# A two-helix minibinder against a Bacteroidota protein-tyrosine-phosphatase

A helix-borne methionine, flanked by two tyrosines and several polar side chains, marked the middle of the site on this Bacteroidota protein-tyrosine-phosphatase. Nothing was measured in a lab: every structure and outcome here is a computed prediction.

Target sequence: MKTVLMVCLGNICRSPLAEAILRSKIGDRDIKVDSAGTGDFHIGERPDTRAKSIAQKHNVSTEGIFCRQFQESDFDNFDEIYAMDTDNYNKLMDLARNNKDQYKIELILNLIEPGANKSVPDPYYGTQEDFELVFELLDKATDVIIEKYDQEHK

Starting binder: SLEEVEAEIDSLFAQYKAYVRENKRYRKEGKTKKNMKAIRKNKKKMNALIQQMMALYQEKKRLERELAAQ

In silico complex, binder last:
Amino acid sequence: MKTVLMVCLGNICRSPLAEAILRSKIGDRDIKVDSAGTGDFHIGERPDTRAKSIAQKHNVSTEGIFCRQFQESDFDNFDEIYAMDTDNYNKLMDLARNNKDQYKIELILNLIEPGANKSVPDPYYGTQEDFELVFELLDKATDVIIEKYDQEHK
Amino acid sequence: SLEEVEAEIDSLFAQYKAYVRENKRYRKEGKTKKNMKAIRKNKKKMNALIQQMMALYQEKKRLERELAAQ
């Protein structure tokens, strides 16, 4: 079982979309995916309706996703923790208890362009096209997650 | 060497956590002008440590690929 956690600030736009996109690609693979936020602003809320809309446009379901806050036990329960932006990454580093925790943290776009340390832009104050861009980036990054899994399990 | 890269990452992380503890102490003392200035100064150093660790993570991954190819 490989366990993957997607993390952004509010857990209503970027990380739920990343979770939903990866979940749509898993098939019969032994992967579990979840998402969480570094903030506490939206706990219990459904994904932003714009994130839901862009996922639906691409035949990706966000059903069953609810905002939750990242918690310390997530370091124990997840093998890989992907931060959407550098602020998310830094917050997770603040929370990391030891070397085992910190080695699990990665910027999600480094899957596409290793070492570039690029961030998924926060579309919260943006337009439909900002959500389209976010979807495209996360679609590419989640493809890399699947490809890595398949290479490891040949 | 992979062992040397990992040791350096671990050392940088320990330094990072020391700044986290120091900033926590400043916040406990209160959000005075002096304490907030010290926190901002520490955050600049913490960001530099993060950049160094991220570069070393890429080097670690490169070395791991090389060892797996042998």

Residues numbered up to 70 are the binder's, and all higher numbers are the target's. The methionine, M93, met both binder helices. Helix 1 lay along D94 to Y103, while helix 2 crossed Y89 and reached the loop around G115. Each step edited the best design so far, called the parent.

## The two flanking loops

Step 1 made F13L, K17Y and Q58E, and ranked far lower than the start. In the parent, F13 had nestled among M93, A96, N98, N99 and Q102, K17 had hydrogen-bonded to the D94 and A96 backbone, and Q58 had rested on P114 and G115. The variant had no reliable placement, so the cause remained unclear.

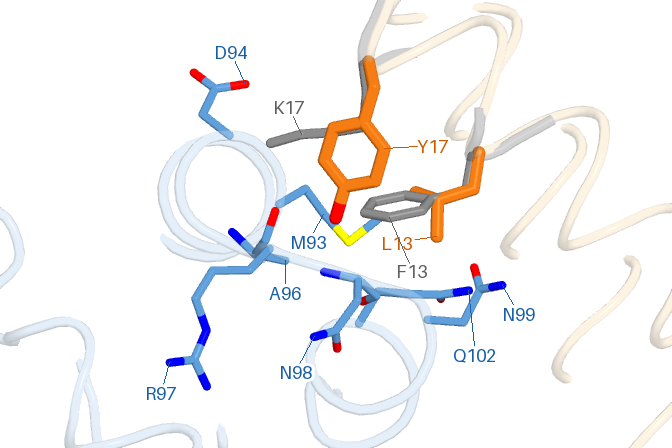
K17Y and F13L laid onto the parent's pose near M93, D94 and A96, with old side chains gray, new ones orange and target residues blue. Each close-up shows one of several predicted models, with close polar atoms joined by dashes; the text counts only contacts that most of the models share.

With Y16R, M54L and Q58H, step 2 ranked far higher and became the parent. R16 replaced tyrosine's hydrogen bond to D94 with a salt bridge. L54 kept methionine's contacts with Y89, L107 and N117, and H58 added a hydrogen bond to the G115 backbone. Elsewhere, D10 gained a bond to Q102 and N47 lost one to N90. The charge pair and backbone bond plausibly helped, though no edit was tested alone.

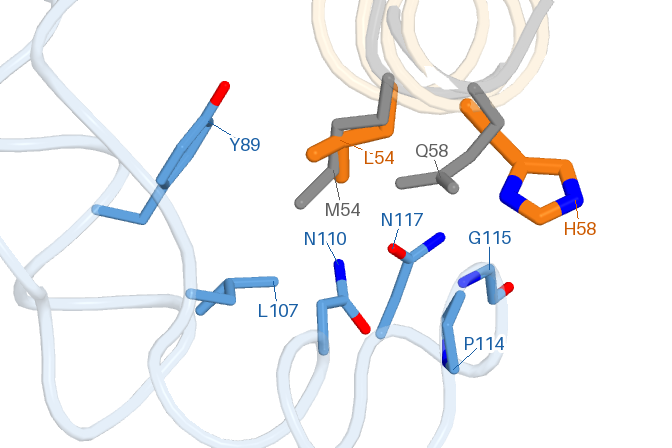
M54L and Q58H beside Y89, L107, P114, G115 and N117.

## The nonpolar middle and its rim

Predicted affinity fell steeply in step 3, which combined I9Y, K17E and L54E. No dependable pose emerged. I9 had leaned on Y103, while the two glutamates put negative charge where K17 had met backbone carbonyls and L54 had met Y89 and L107, both probably poor settings for an acid.

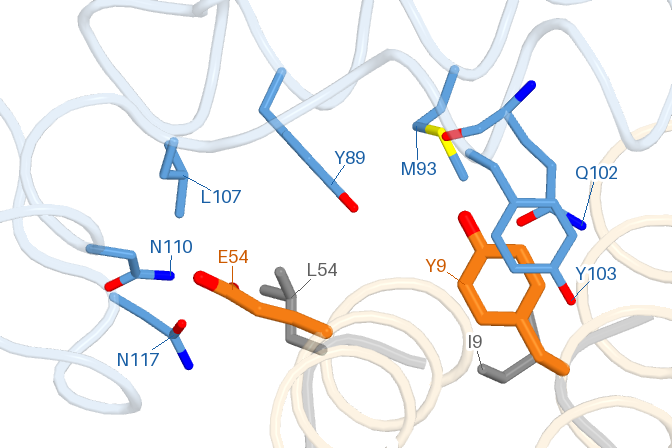
L54E and I9Y laid onto the parent's pose near Y89, Y103 and L107.

Step 4, M53E with Y57F, also ranked far worse, and its pose was uncertain. M53 had lain against M93, an unpromising partner for a carboxylate. Phenylalanine lacked the hydroxyl that had linked Y57 to Q102. Either change could have mattered.

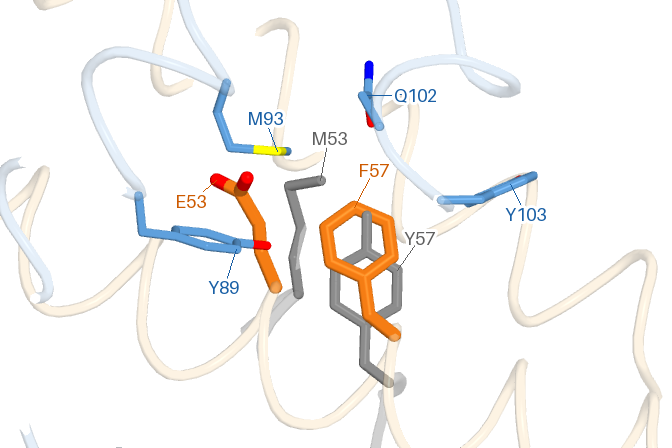
Y57F and M53E near Y89, M93, Q102 and Y103.

D10E, I50A and L54F left step 5 ranked much lower, without a trustworthy complex. The edits lengthened an acid bonded to N99, Q102 and Y103, trimmed the side chain covering Y89 and M93, and set a rigid ring where leucine had fitted beside L107.

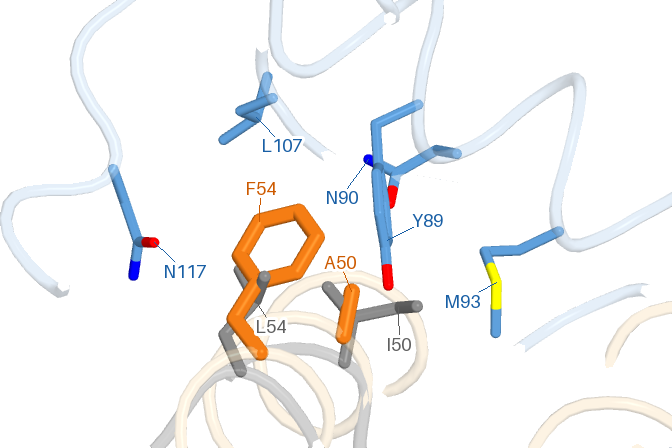
L54F and I50A near Y89, M93, L107 and N117.

In step 6, F13H, K17D and N47Y brought a large drop in predicted affinity. The binder had no settled position. N47 had only grazed N90, so the likelier costs were a more polar ring at 13 and an acid facing the carbonyls that K17 had bound.

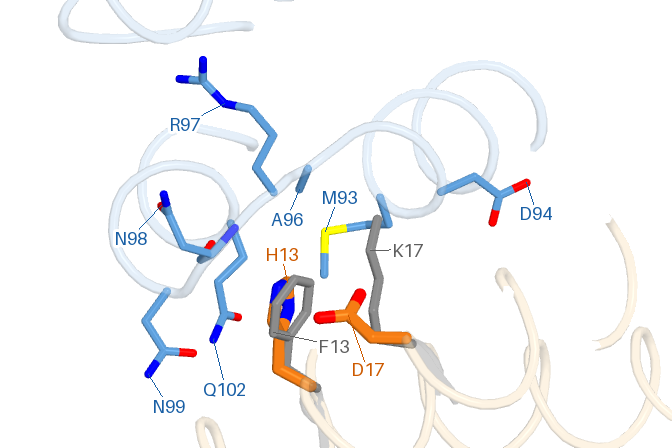
F13H and K17D laid onto the parent's pose near M93, D94, A96 and Q102.

Step 7 introduced I50F, M53F and Y57N and ranked far lower. F50 shifted off M93 toward T86 and N90, F53 touched both Y89 and M93, and the short N57 lost the Q102 bond and the contact with Y103. Despite some new contacts, I9 left Y103 and D10 lost its bonds to N99 and Q102, suggesting that the binder had been nudged out of place.

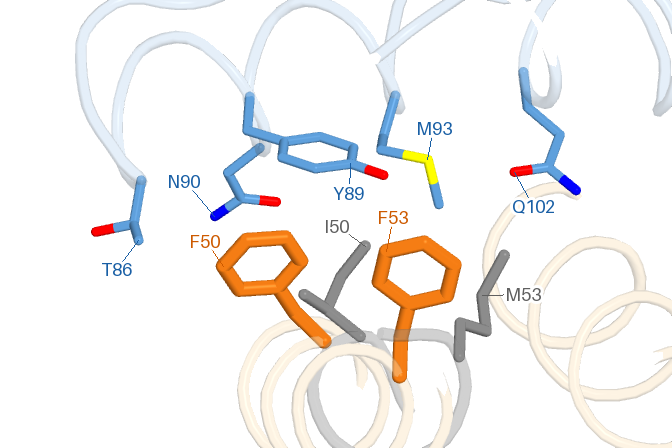
I50F and M53F beside T86, Y89, N90 and M93.

## Around the target's D94

The pair R16H and N47T ranked much worse in step 8. H16 touched M93 and hydrogen-bonded to D94, but the salt bridge was gone. T47 skimmed N90 just as asparagine had, which made the missing positive charge the likelier explanation.

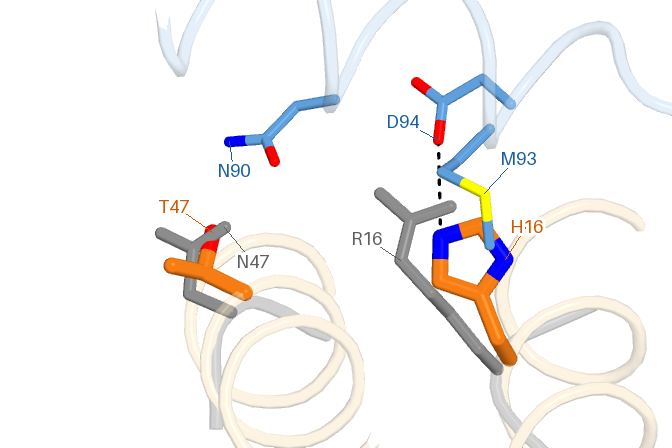
R16H and N47T beside N90, M93 and D94.

After K17V and I50M in step 9, predicted affinity was far lower. Valine could not replace lysine's hydrogen bonds to the target backbone and made no lasting contact. M50 kept Y89 but traded M93 for N90. R16 gained a bond to N90, while H58 lost its bond to G115.

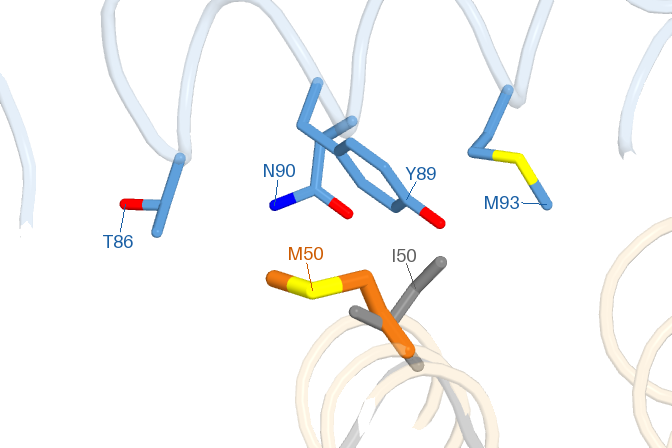
I50M near T86, Y89, N90 and M93.

## From the target's A96 to Y103

Step 10 tried D10W and F13I, which ranked far below the parent. No credible pose was found. Bulky tryptophan displaced a small hydrogen-bonding acid, and branched isoleucine may have been a poor match for the space F13 had filled.

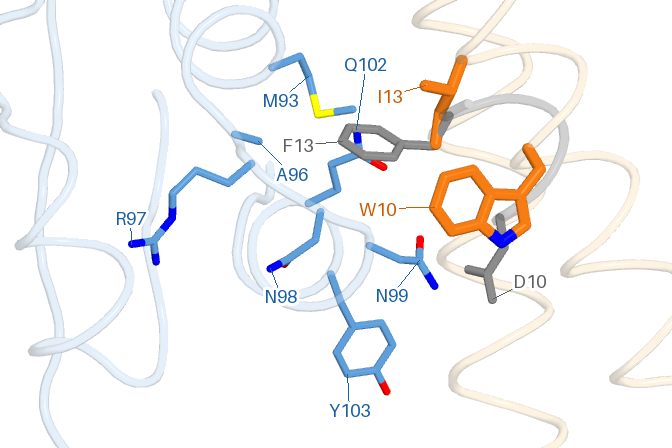
D10W and F13I near M93, N99, Q102 and Y103.

E6R with F13L, step 11, likewise ranked far worse and could not be placed reliably. E6 had bonded to Y103 through its backbone, which arginine could in principle also do. The parent's contacts did not reveal whether the reversed charge, the smaller side chain at 13 or their combination was responsible.

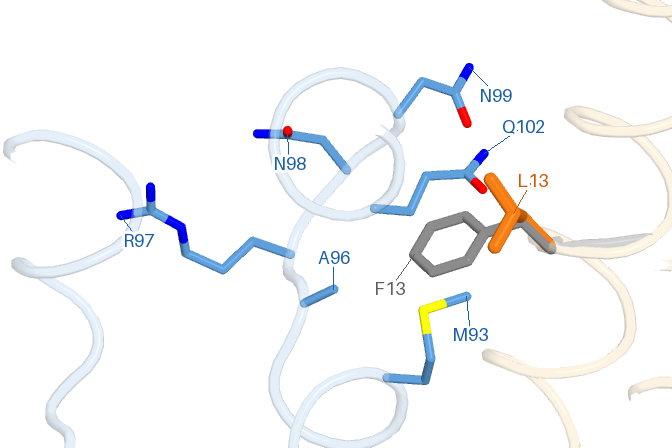
F13L laid onto the parent's pose near M93, A96, N98 and Q102.

Step 12 made Y57Q and H58F and ranked about level with the parent, which was retained. Q57 kept the hydrogen bond to Q102 while giving up contact with Y103. F58 still lay on P114 and G115, without histidine's backbone bond. Neither the ring at 57 nor that bond appeared essential.

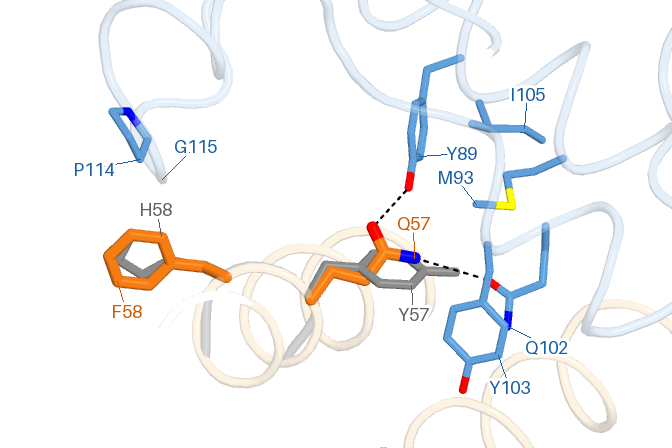
Y57Q and H58F beside Q102, Y103, P114 and G115.

Predicted affinity was much lower for F13M and K17Y in step 13, and the pose was unresolved. A flexible chain replaced the ring beside M93 and A96, and lysine's charged tip was again removed from the target backbone. Their separate costs could not be read.

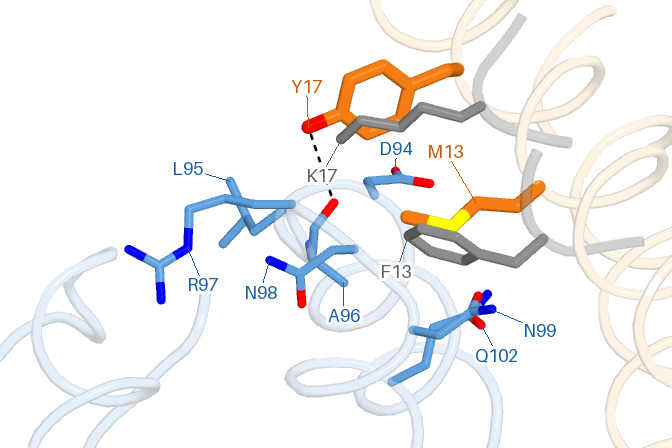
F13M and K17Y near D94, A96, R97 and Q102.

## The polar partners N90, D94 and Q102

R16M and N47E sent step 14 far down the ranking, with no firm placement. Methionine could not form the salt bridge to D94, and E47 added an acid near N90. Both edits made the binder more negative close to D94, a plausible penalty.

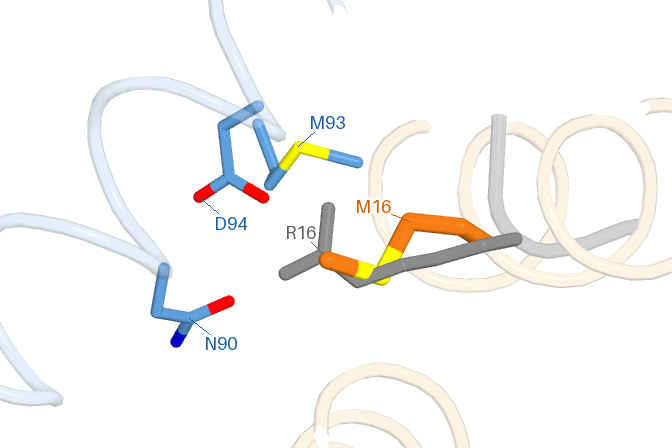
R16M near N90, M93 and D94.

Step 15 combined D10T and I50Y and ranked far worse. No convincing complex resulted. Threonine may have fallen short of D10's polar partners, and tyrosine, like phenylalanine earlier, may have been too large for the spot beside Y89 and M93.

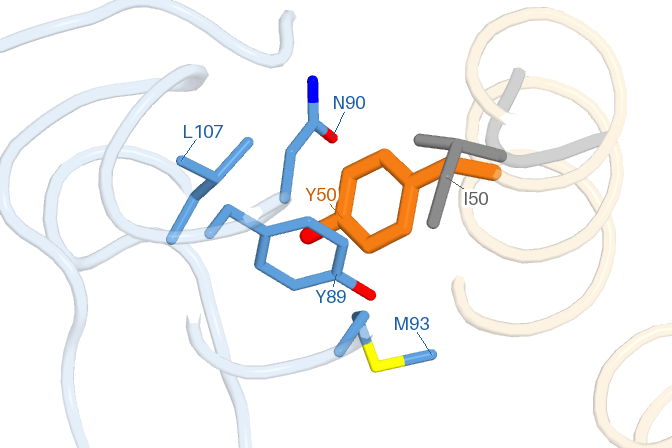
I50Y laid onto the parent's pose near Y89, N90 and M93.

For D10E and R16Y in step 16, predicted affinity was again far lower. E10 still touched N99 but lost all of aspartate's hydrogen bonds. Y16 returned to M93 and a neutral hydrogen bond with D94, and K61 lost its salt bridge to E106. Polar pairing had thus thinned on both helices.

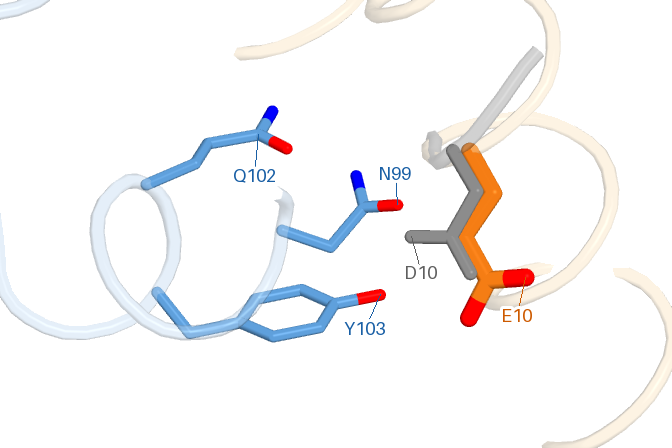
D10E beside N99, Q102 and Y103.

Step 17, I50T with Y57K, ranked higher and was carried forward as the parent. T50 left M93 but stayed on Y89 and hydrogen-bonded to N90. K57 gave up the contact with Y103 and bonded to Y89 and to both the side chain and backbone of Q102. R16 also gained bonds to N90, while D10 lost those to N99 and Q102, and K17 lost its bond to D94. The new polar links probably outweighed these losses, though the two edits were never separated.

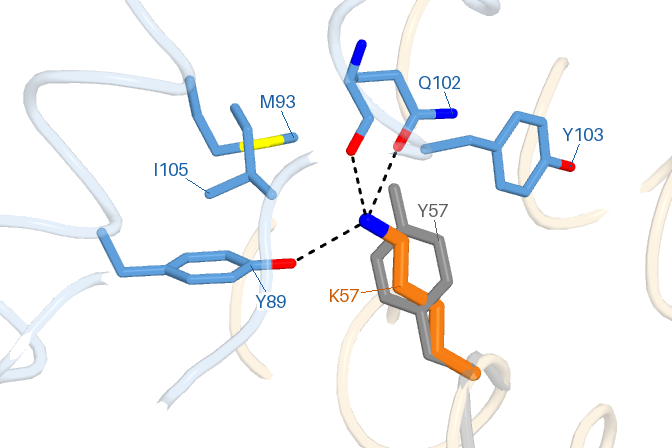
Y57K beside Y89, M93, Q102 and Y103.

D10H and F13L left the ranking essentially unchanged in step 18 and were not kept. H10 preserved the hydrogen bond to Y103 and also lay against it. L13 held N98, N99 and Q102 but lost M93, A96 and R97, while K57 gained a bond to the I105 backbone. Phenylalanine was therefore replaceable in this setting, perhaps because the added contacts compensated.

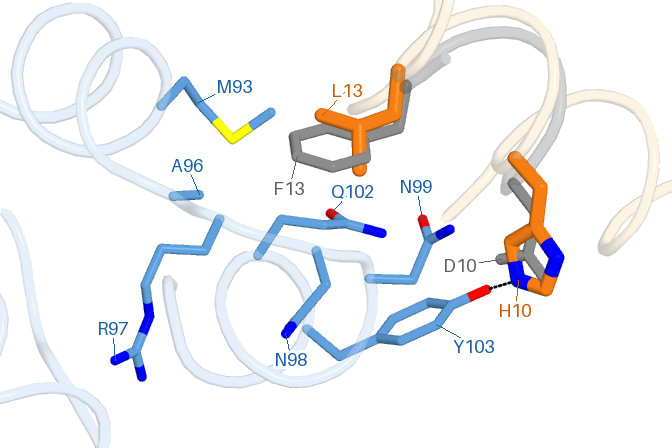
F13L and D10H beside M93, N99, Q102 and Y103.

Step 19 made F13L, K57V and H58S, and ranked far lower, with no reliable pose. Valine could not supply K57's hydrogen bonds, and serine offered little surface to P114 and G115. These were the likelier causes, although F13L had been tolerated only alongside D10H.

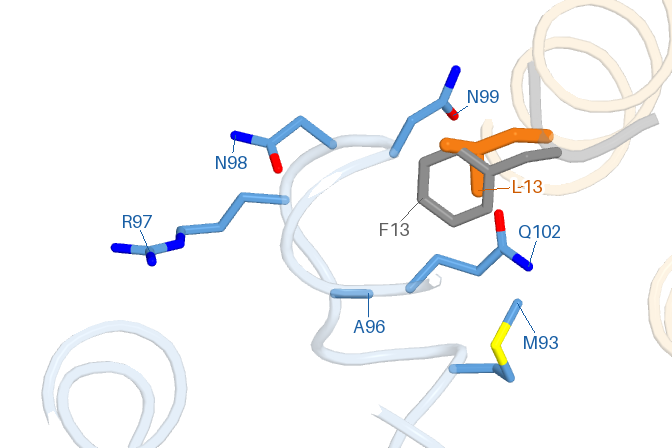
F13L near M93, A96, N98 and Q102.

## The whole interface

The best design came from step 17 and ranked far higher than the start, with a confidently predicted interface. It carried Y16R, I50T, M54L, Y57K and Q58H.

Final binder: SLEEVEAEIDSLFAQRKAYVRENKRYRKEGKTKKNMKAIRKNKKKMNALTQQMLALKHEKKRLERELAAQ

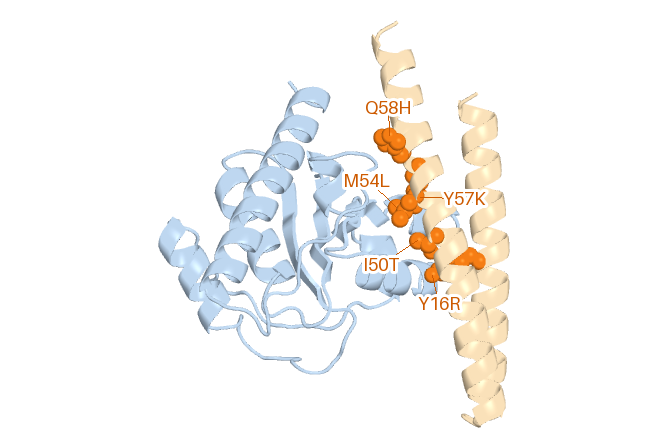
The final complex, with the target pale blue, the binder pale orange and side chains that differ from the start as orange spheres.

Since edits always came in groups, preferences at single positions remained inferences. The predictions favored a nonpolar middle, with F13 and M53 against the target's M93 and L54 against Y89 and L107. Around it they favored long, positive side chains: R16 for D94 and N90, K17 for the backbone near R97, and K57 for Y89 and Q102. K43 and K61 added salt bridges to D94 and E106. Small, polar threonine suited position 50 beside N90, aspartate or histidine at 10 could bond to Y103, and a ring at 58 covered P114 and G115.

The predictions argued against designs that replaced R16 or K17, put acids at 53 or 54, crowded position 50 with an aromatic ring, or left position 57 unable to hydrogen-bond to Q102.